# Refining a minibinder against MoaE

Target, molybdenum cofactor biosynthesis protein MoaE from Actinomycetes: MIRTALTERPLDVAAHVAELDDPRSGAVATFVGRVRDHDPGVTGEVVGLDYSAHPDAADVLRTIAEQHATRDDVLGLVVSHRVGTLAVGDVAIVAAVSTAHRAEAFTVCRELVEHVKAELPVWKRELLADGSHVWVGSA

Starting minibinder, 86 residues: QKPLFSLYREFKKGMKYMSKIQKKLEDNEEFVEIFEEIMETRDDKKFIELSEKLLKFLEKSKNLDSDERKFIHKFGKAVKKYKKEQ

Backbone model:
């Protein structure tokens, strides 16, 4: 089972976990990425973040997810990335991976998230308290 | 398309250098306009056109360090390769 989404809607972490309901699943590992109020490369207070995405980003996310979902240990895999304007504390990415045993769940989830952060064609713009913005690389 | 994904991968890898360049050139209106358009465009053809415009602008810049110049040359090669394979 595999599901991916690129969406402007708020992400529901518990719903992602609930989708991984295979009775063979002994473990579900979850990563939740949230917008922070701090970026060491930026002067000033961060009040929000604007994600823009290349038109192919949804297809790229699916392609990345499929590479990890076809690993022998994976029973289910769901990953969503939010786009548009997010406030501090909002969830930007949720990844959840189900496997029989915990070691594989953590390993695949971590590798999936690192792969998404490296190759998903999204760009983030940090919104500052003074109304200005800064384009930054992946956090 | 594999060549286009390679081009975006190179650009994304180089964002740490573009963040430094952005700070160096934050008062240059021509640079800021080009860079904002690249970061906001969702059209592949426009992304390529703006990338070439950016590279031409940065080729003339005197403020880039050696690592920033290496990235600019590598990204420039990726843009040329993508266009040649079209």
């Amino acid at each position: 089972m595999i599901r991916t989404a690129l969406t402007e809607r708020p992400l529901d972490v518990a719903a992602h976990v609930a989708e991984l309901d295979d009775p063979r699943s002994g473990a579900v590992a979850t990563f939740v990425g949230r917008v922070r109020d701090h970026d060491p490369g930026v002067t000033g207070e961060v009040v929000g973040l604007d994600y823009s995405a290349h038109p192919d980003a949804a297809d790229v996310l699916r392609t990345i997810a499929e590479q990890h979902a076809t690993r022998d240990d994976v029973l289910g895999l769901v990953v969503s990335h939010r786009v548009g304007t997010l406030a501090v504390g909002d969830v930007a990415i949720v990844a959840a991976v189900s496997t029989a045993h915990r070691a594989e769940a953590f390993t695949v989830c971590r590798e999936l998230v690192e792969h998404v952060k490296a190759e998903l064609p999204v760009w983030k713009r940090e919104l500052l308290a003074d109304g200005s913005h800064v384009w930054v690389g992946s956090a | 398309q594999k060549p286009l994904f390679s081009l975006y991968r190179e650009f994304k890898k180089g964002m740490k250098y573009m963040s430094k360049i952005q700070k160096k050139l934050e008062d240059n209106e021509e640079f800021v306009e080009i860079f904002e358009e690249i970061m906001e465009t969702r059209d592949d053809k426009k992304f390529i056109e703006l990338s070439e415009k950016l590279l031409k602008f940065l080729e003339k810049s005197k403020n880039l360090d050696s690592d920033e110049r290496k990235f600019i040359h590598k990204f420039g090669k990726a843009v040329k390769k993508y266009k040649k394979e079209q």

The target site ran from a patch around His54, Asp56 and Val60, past Glu119 and Pro121, to strands bearing Trp123, His133 and Trp135. The binder approached it mainly through helices 1 and 2.

All structures and binding outcomes here were predicted, and none came from measurement. Each mutant was built on, and compared with, the best design so far, called the parent.

## 1. S19T

Our calculations indicated that S19T strongly favored complex formation. Binder Ser19 had only grazed target Trp135 and Val136, whereas Thr19 hydrogen-bonded to the Trp135 backbone. Threonine's extra methyl may have oriented the hydroxyl. Among other shifts, binder Gln1 gained a hydrogen bond to target Asp56, and binder Tyr8 lost one to target His54. This mutant became the parent.

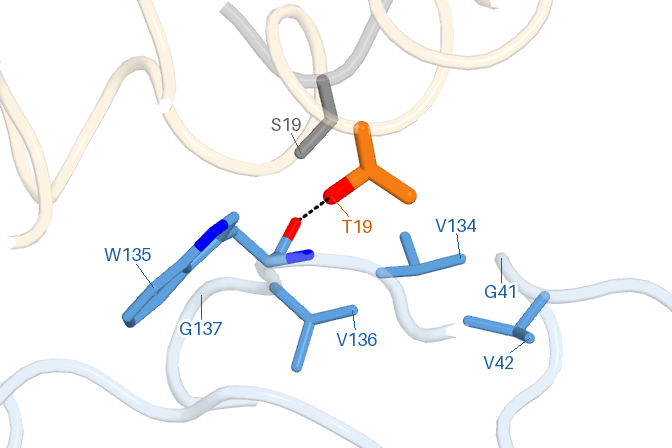
S19T near target Val134 to Gly137, with the old side chain gray, the new one orange and target residues blue. In every panel, a dashed line is a polar contact in that particular model; only those that persist from model to model count as bonds in the text.

## 2. Q1R, E36Y, D44T

Against the target, Q1R with E36Y and D44T was a large predicted regression from the parent. The replaced residues had hydrogen-bonded to the target: Gln1 to Asp56, Glu36 to His133 and Trp135, and Asp44 to His54. Disrupting these bonds may have hurt, but the mutant could not be placed reliably.

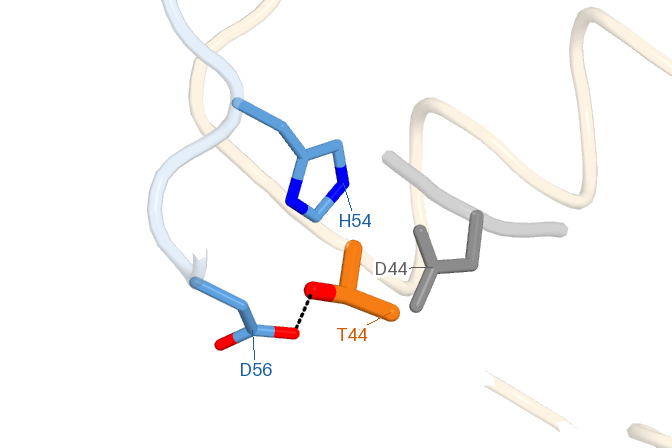
D44T beside target His54 and Asp56.

## 3. Q1K, F35Y, M39F, E40I

Should Q1K, F35Y, M39F and E40I be made, the prediction ran, recognition of the target would deteriorate sharply. Binder Phe35 and Met39 had rested against target Trp135, with Met39 also reaching Trp123. A rigid ring might fit there less well than flexible methionine, though no dependable binding geometry emerged to show it.

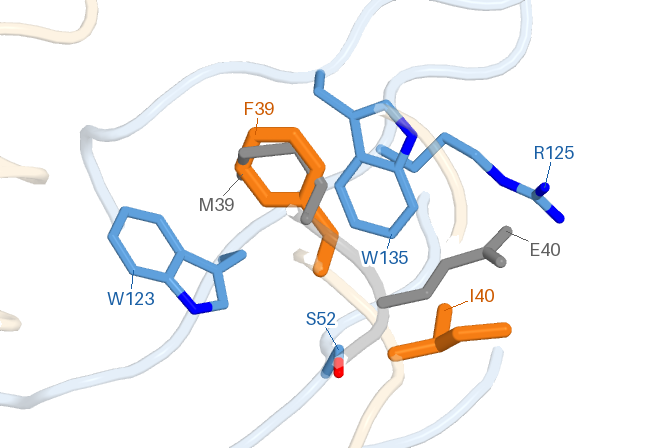
M39F and E40I with target Ser52, Trp123, Arg125 and Trp135.

## 4. R9M

R9M weakened predicted affinity for the target. Binder Arg9 had formed a salt bridge with target Glu119, and neutral methionine kept only the packing. The lost charge pair probably contributed, as may the hydrogen bonds that disappeared at binder Gln1 and Asp44.

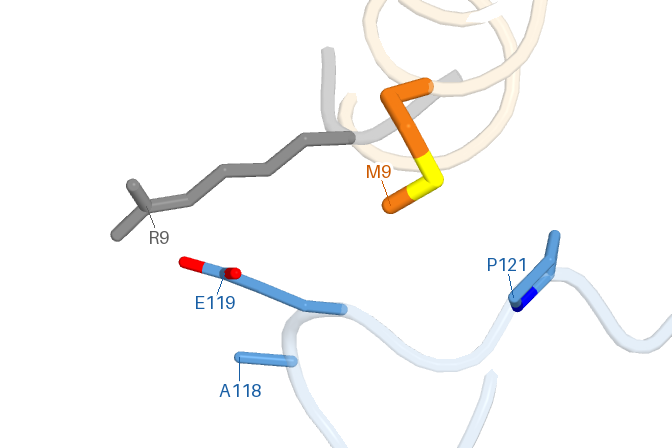
R9M beside target Ala118, Glu119 and Pro121.

## 5. K12V, M15S, T19V, M39L

The K12V, M15S, T19V, M39L mutant lost much of its predicted affinity. Valine side chains could not supply the hydrogen bonds that binder Lys12 and Thr19 had made to the target backbone. Serine also offered less surface than binder Met15 had laid against target Trp123 and Trp135. The mutant's placement was uncertain, so these causes remained conjecture.

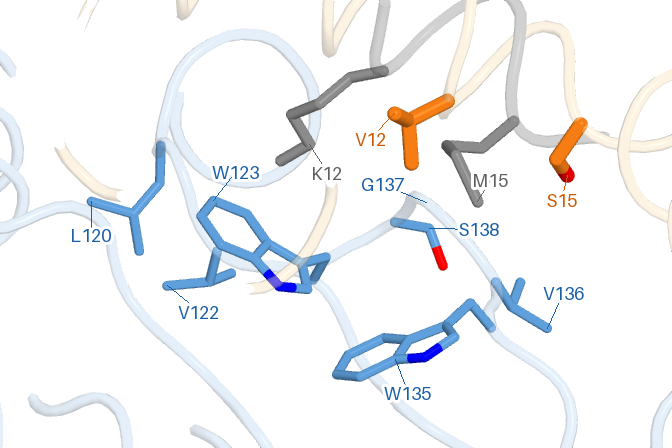
K12V and M15S near target Leu120, Trp123, Trp135 and Val136.

## 6. F5L, R9M, K12L, I72V

Our calculations indicated that F5L, R9M, K12L and I72V together favored complex formation. Binder Leu5, Met9 and Leu12, on successive turns of helix 1, all met target Pro121, while binder Val72 made no lasting target contact. A nonpolar cluster around the proline ring plausibly repaid the loss of binder Lys12's hydrogen bonds.

Binder Lys13 also took over the salt bridge to target Glu119, which may explain why R9M, unfavorable alone, was tolerated here. All four changes were carried forward.

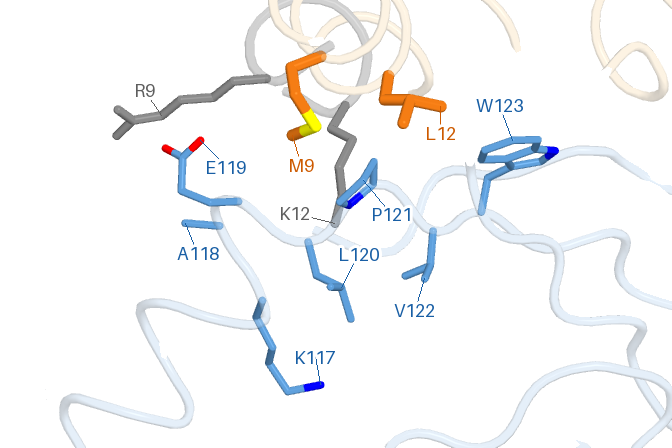
K12L and R9M along target residues Lys117 to Trp123.

## 7. D44K

D44K was computed to be a large regression from the parent. Binder Asp44 had only brushed target His54, and Lys44 found no stable partner, so direct contacts explained little. The cost may have been indirect: binder Lys13 lost its salt bridge to target Glu119, and binder Arg42 its hydrogen bond to target Ser52.

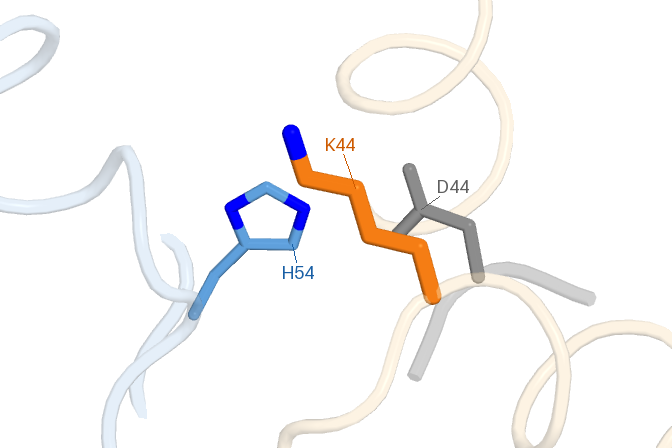
D44K beside target His54.

## 8. M9I, E36S

With M9I and E36S made, recognition of the target was expected to deteriorate. Branched Ile9 scarcely reached target Glu119 and Pro121, and short Ser36 lost the hydrogen bonds to target His133 and Trp135. Binder Arg42 also let go of the target Ala53 backbone. Insufficient reach at either changed position could have been responsible.

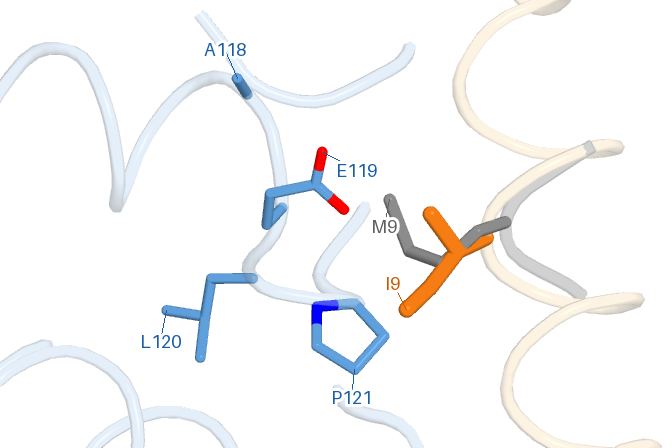
M9I near target Ala118 to Pro121.

## 9. L5Y

L5Y weakened modelled affinity for the target. Binder Leu5 had lain against target His54 and Pro121. Tyrosine kept Pro121, exchanged His54 for Val60 and hydrogen-bonded to the target Glu119 backbone. The new bond perhaps failed to repay the cost of taking a hydroxyl out of water.

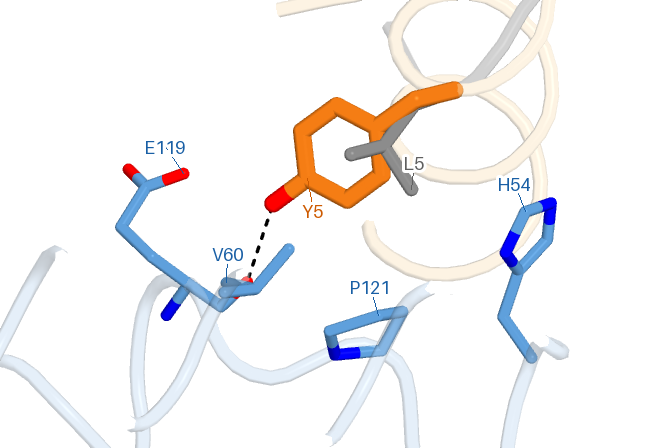
L5Y among target His54, Val60, Glu119 and Pro121.

## 10. Y8V, K13R, E36D

The Y8V, K13R, E36D mutant gained predicted affinity and became the parent. Binder Val8 still touched target His54 but no longer Trp123. Binder Arg13 preserved the salt bridge to target Glu119, and binder Asp36 the hydrogen bonds to target His133 and Trp135. Shorter aspartate may have made those bonds with less flexibility to lose, but the contacts did not single out any change.

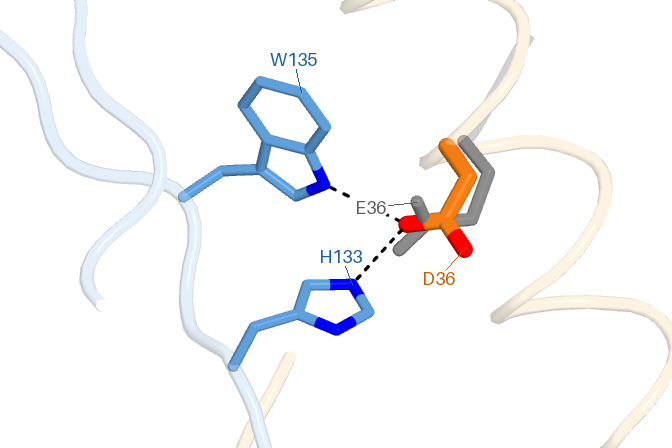
E36D with target His133 and Trp135.

## 11. F35L, I48A

Our calculations indicated that F35L with I48A disfavored complex formation. Binder Leu35 still leaned on target Trp135, and binder position 48 had no persistent target contact before or after. Losing aromatic packing, or weakening the binder's own fold at helix 3, might account for the result.

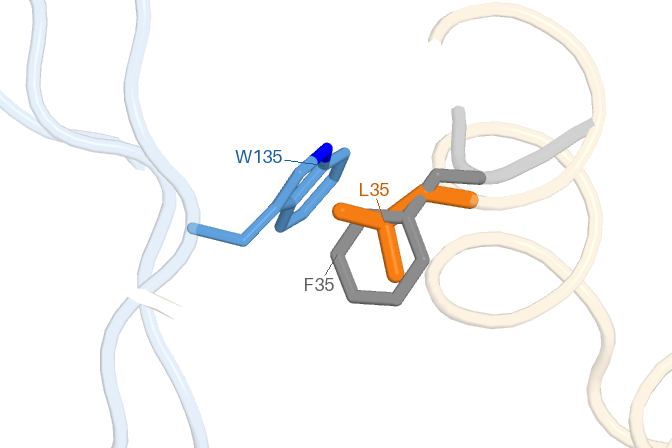
F35L beside target Trp135.

## 12. M15L, D36M, M39S, R42L

Against the target, M15L with D36M, M39S and R42L was a steep predicted regression. No trustworthy arrangement of the complex emerged. The changes removed polar groups that had bonded binder Asp36 to target His133 and Trp135, and binder Arg42 to target Ser52 and Ala53. They also took binder Met39 away from the target tryptophans, so several losses may have added up.

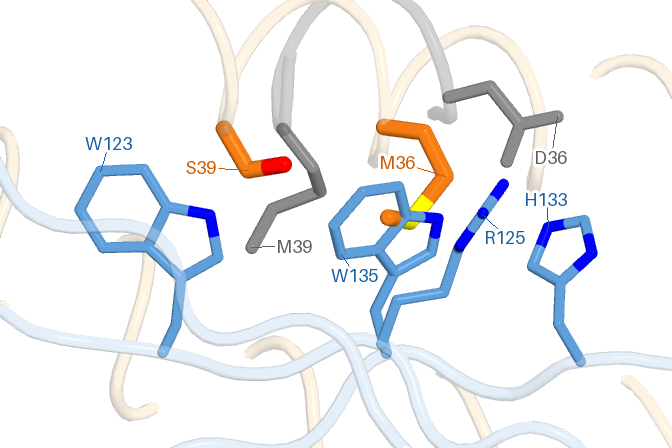
D36M and M39S laid onto the parent's pose, with target Trp123, Arg125, His133 and Trp135.

## 13. M39V, R42H

Should M39V and R42H be made, the calculations suggested, recognition would deteriorate greatly. Binder Val39 still touched target Trp123 and Trp135, but its backbone no longer bonded to Trp123. Binder His42 settled against target Pro55, without arginine's bonds to target Ser52 and Ala53 or its packing on Trp123. The remaining contacts apparently could not replace that network.

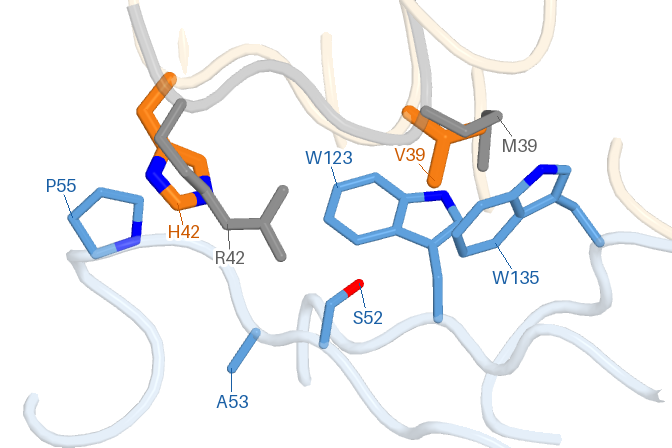
M39V and R42H with target Ser52, Ala53, Pro55, Trp123 and Trp135.

## 14. L50I

L50I left predicted affinity about as it was, and the parent was retained. Neither side chain at this helix 3 position engaged the target consistently, and the two are alike in size and hydrophobicity.

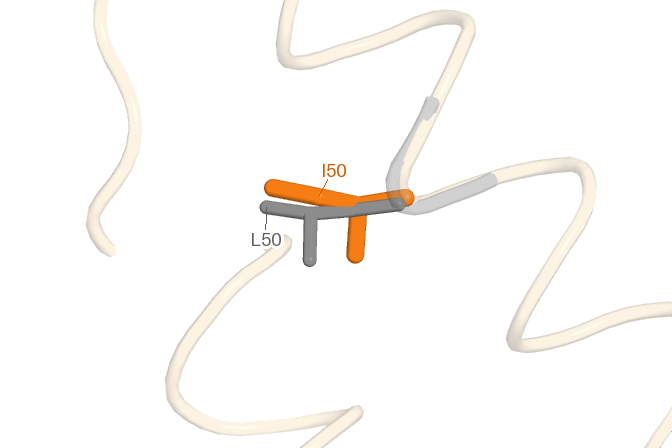
L50I, with no target residue close enough to draw.

## 15. L5F

The L5F mutant roughly kept its predicted affinity and was not adopted. Phenylalanine retained leucine's contacts with target His54 and Pro121 and added Asp56 and Val60, without evident benefit. Because a ring was tolerated, tyrosine's earlier setback may have come from its hydroxyl, although the parent had since changed.

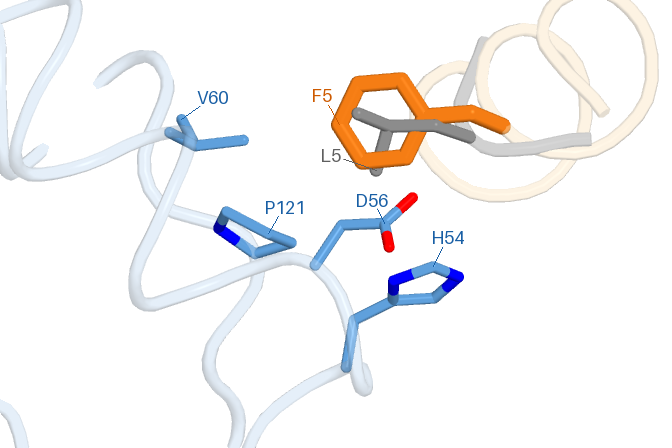
L5F among target His54, Asp56, Val60 and Pro121.

## 16. V8W, M9R, E10A, F35L

Our calculations indicated that V8W, M9R, E10A and F35L jointly disfavored complex formation. Binder Trp8 added contact with target Trp123, while binder Arg9 made a salt bridge and hydrogen bond to target Glu119 but left Pro121. Binder Ala10 stayed out of the interface, and binder Leu35 remained on target Trp135. F35L had now appeared in two unfavorable mutants, making it a suspect, though it was never isolated.

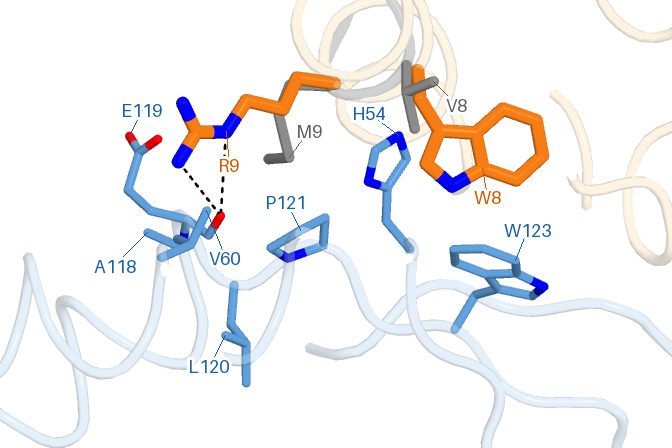
M9R and V8W near target His54, Glu119, Pro121 and Trp123.

## 17. L4F, I38L

L4F with I38L was a predicted improvement on the parent, and both changes were kept. Neither original residue had held a target contact. Afterward, binder Phe4 just skimmed target His54 and binder Leu38 still had no partner, leaving the gain largely unexplained.

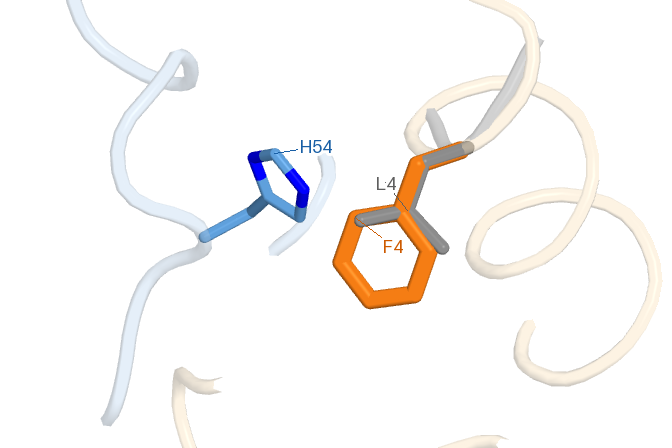
L4F beside target His54.

## 18. L12F, D36Y, E40R

With L12F, D36Y and E40R made, recognition was expected to deteriorate severely. Binder Leu12 had sat against target Pro121 and Trp123, while binder Asp36 and Glu40 had both engaged target Trp135. Larger side chains may have crowded these spots or broken the aspartate's hydrogen bonds, but the mutant's docking was too uncertain to tell.

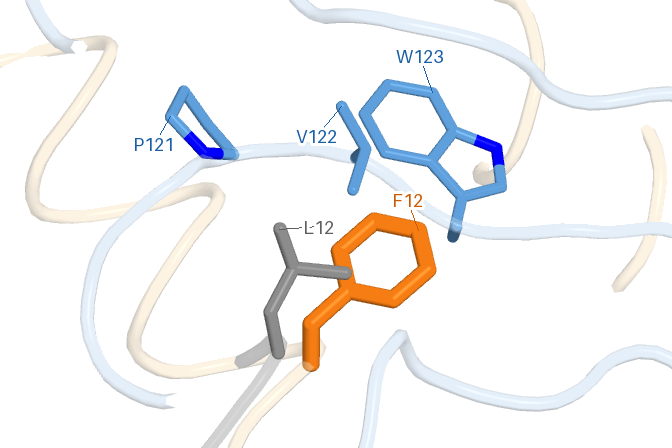
L12F laid onto the parent's pose, with target Pro121, Val122 and Trp123.

## The resulting design and its lessons

Mutant 17 was the best overall, with a confidently modelled interface and far better predicted binding than the start. It carried L4F, F5L, Y8V, R9M, K12L, K13R, S19T, E36D, I38L and I72V.

Final sequence: QKPFLSLVMEFLRGMKYMTKIQKKLEDNEEFVEIFDELMETRDDKKFIELSEKLLKFLEKSKNLDSDERKFVHKFGKAVKKYKKEQ

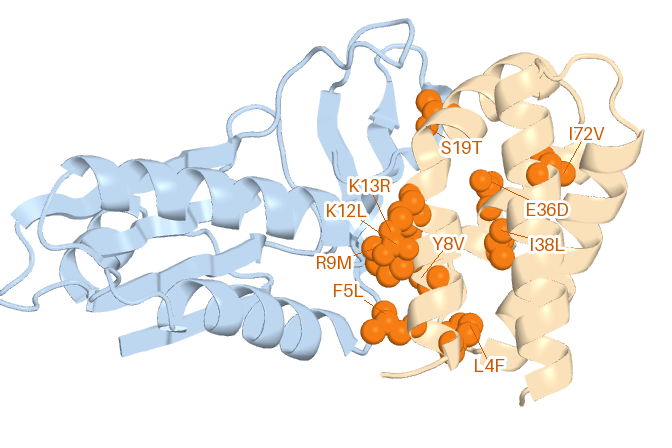
The whole final complex, with the target pale blue, the binder pale orange and side chains that differ from the start as orange spheres.

The predictions favored nonpolar side chains at binder positions 5, 9 and 12 around target Pro121, with a positive residue at 13 to pair with target Glu119. Around target Trp135, they favored packing from binder Met15, Phe35 and Met39, and hydrogen bonds from binder Thr19, Gln22 and an acidic residue at 36. S19T was the only gain traced to a single change. Binder Met39 and Arg42 covered target Trp123, and the arginine also bonded to target Ser52 and Ala53.

The predictions disfavored tyrosine at binder position 5, lysine at 44, and leaving target Glu119 without a charged partner. They also went against every mutant that removed the acid at binder position 36 or replaced binder Met15, Phe35, Met39 or Arg42, although those changes were only tried in combinations.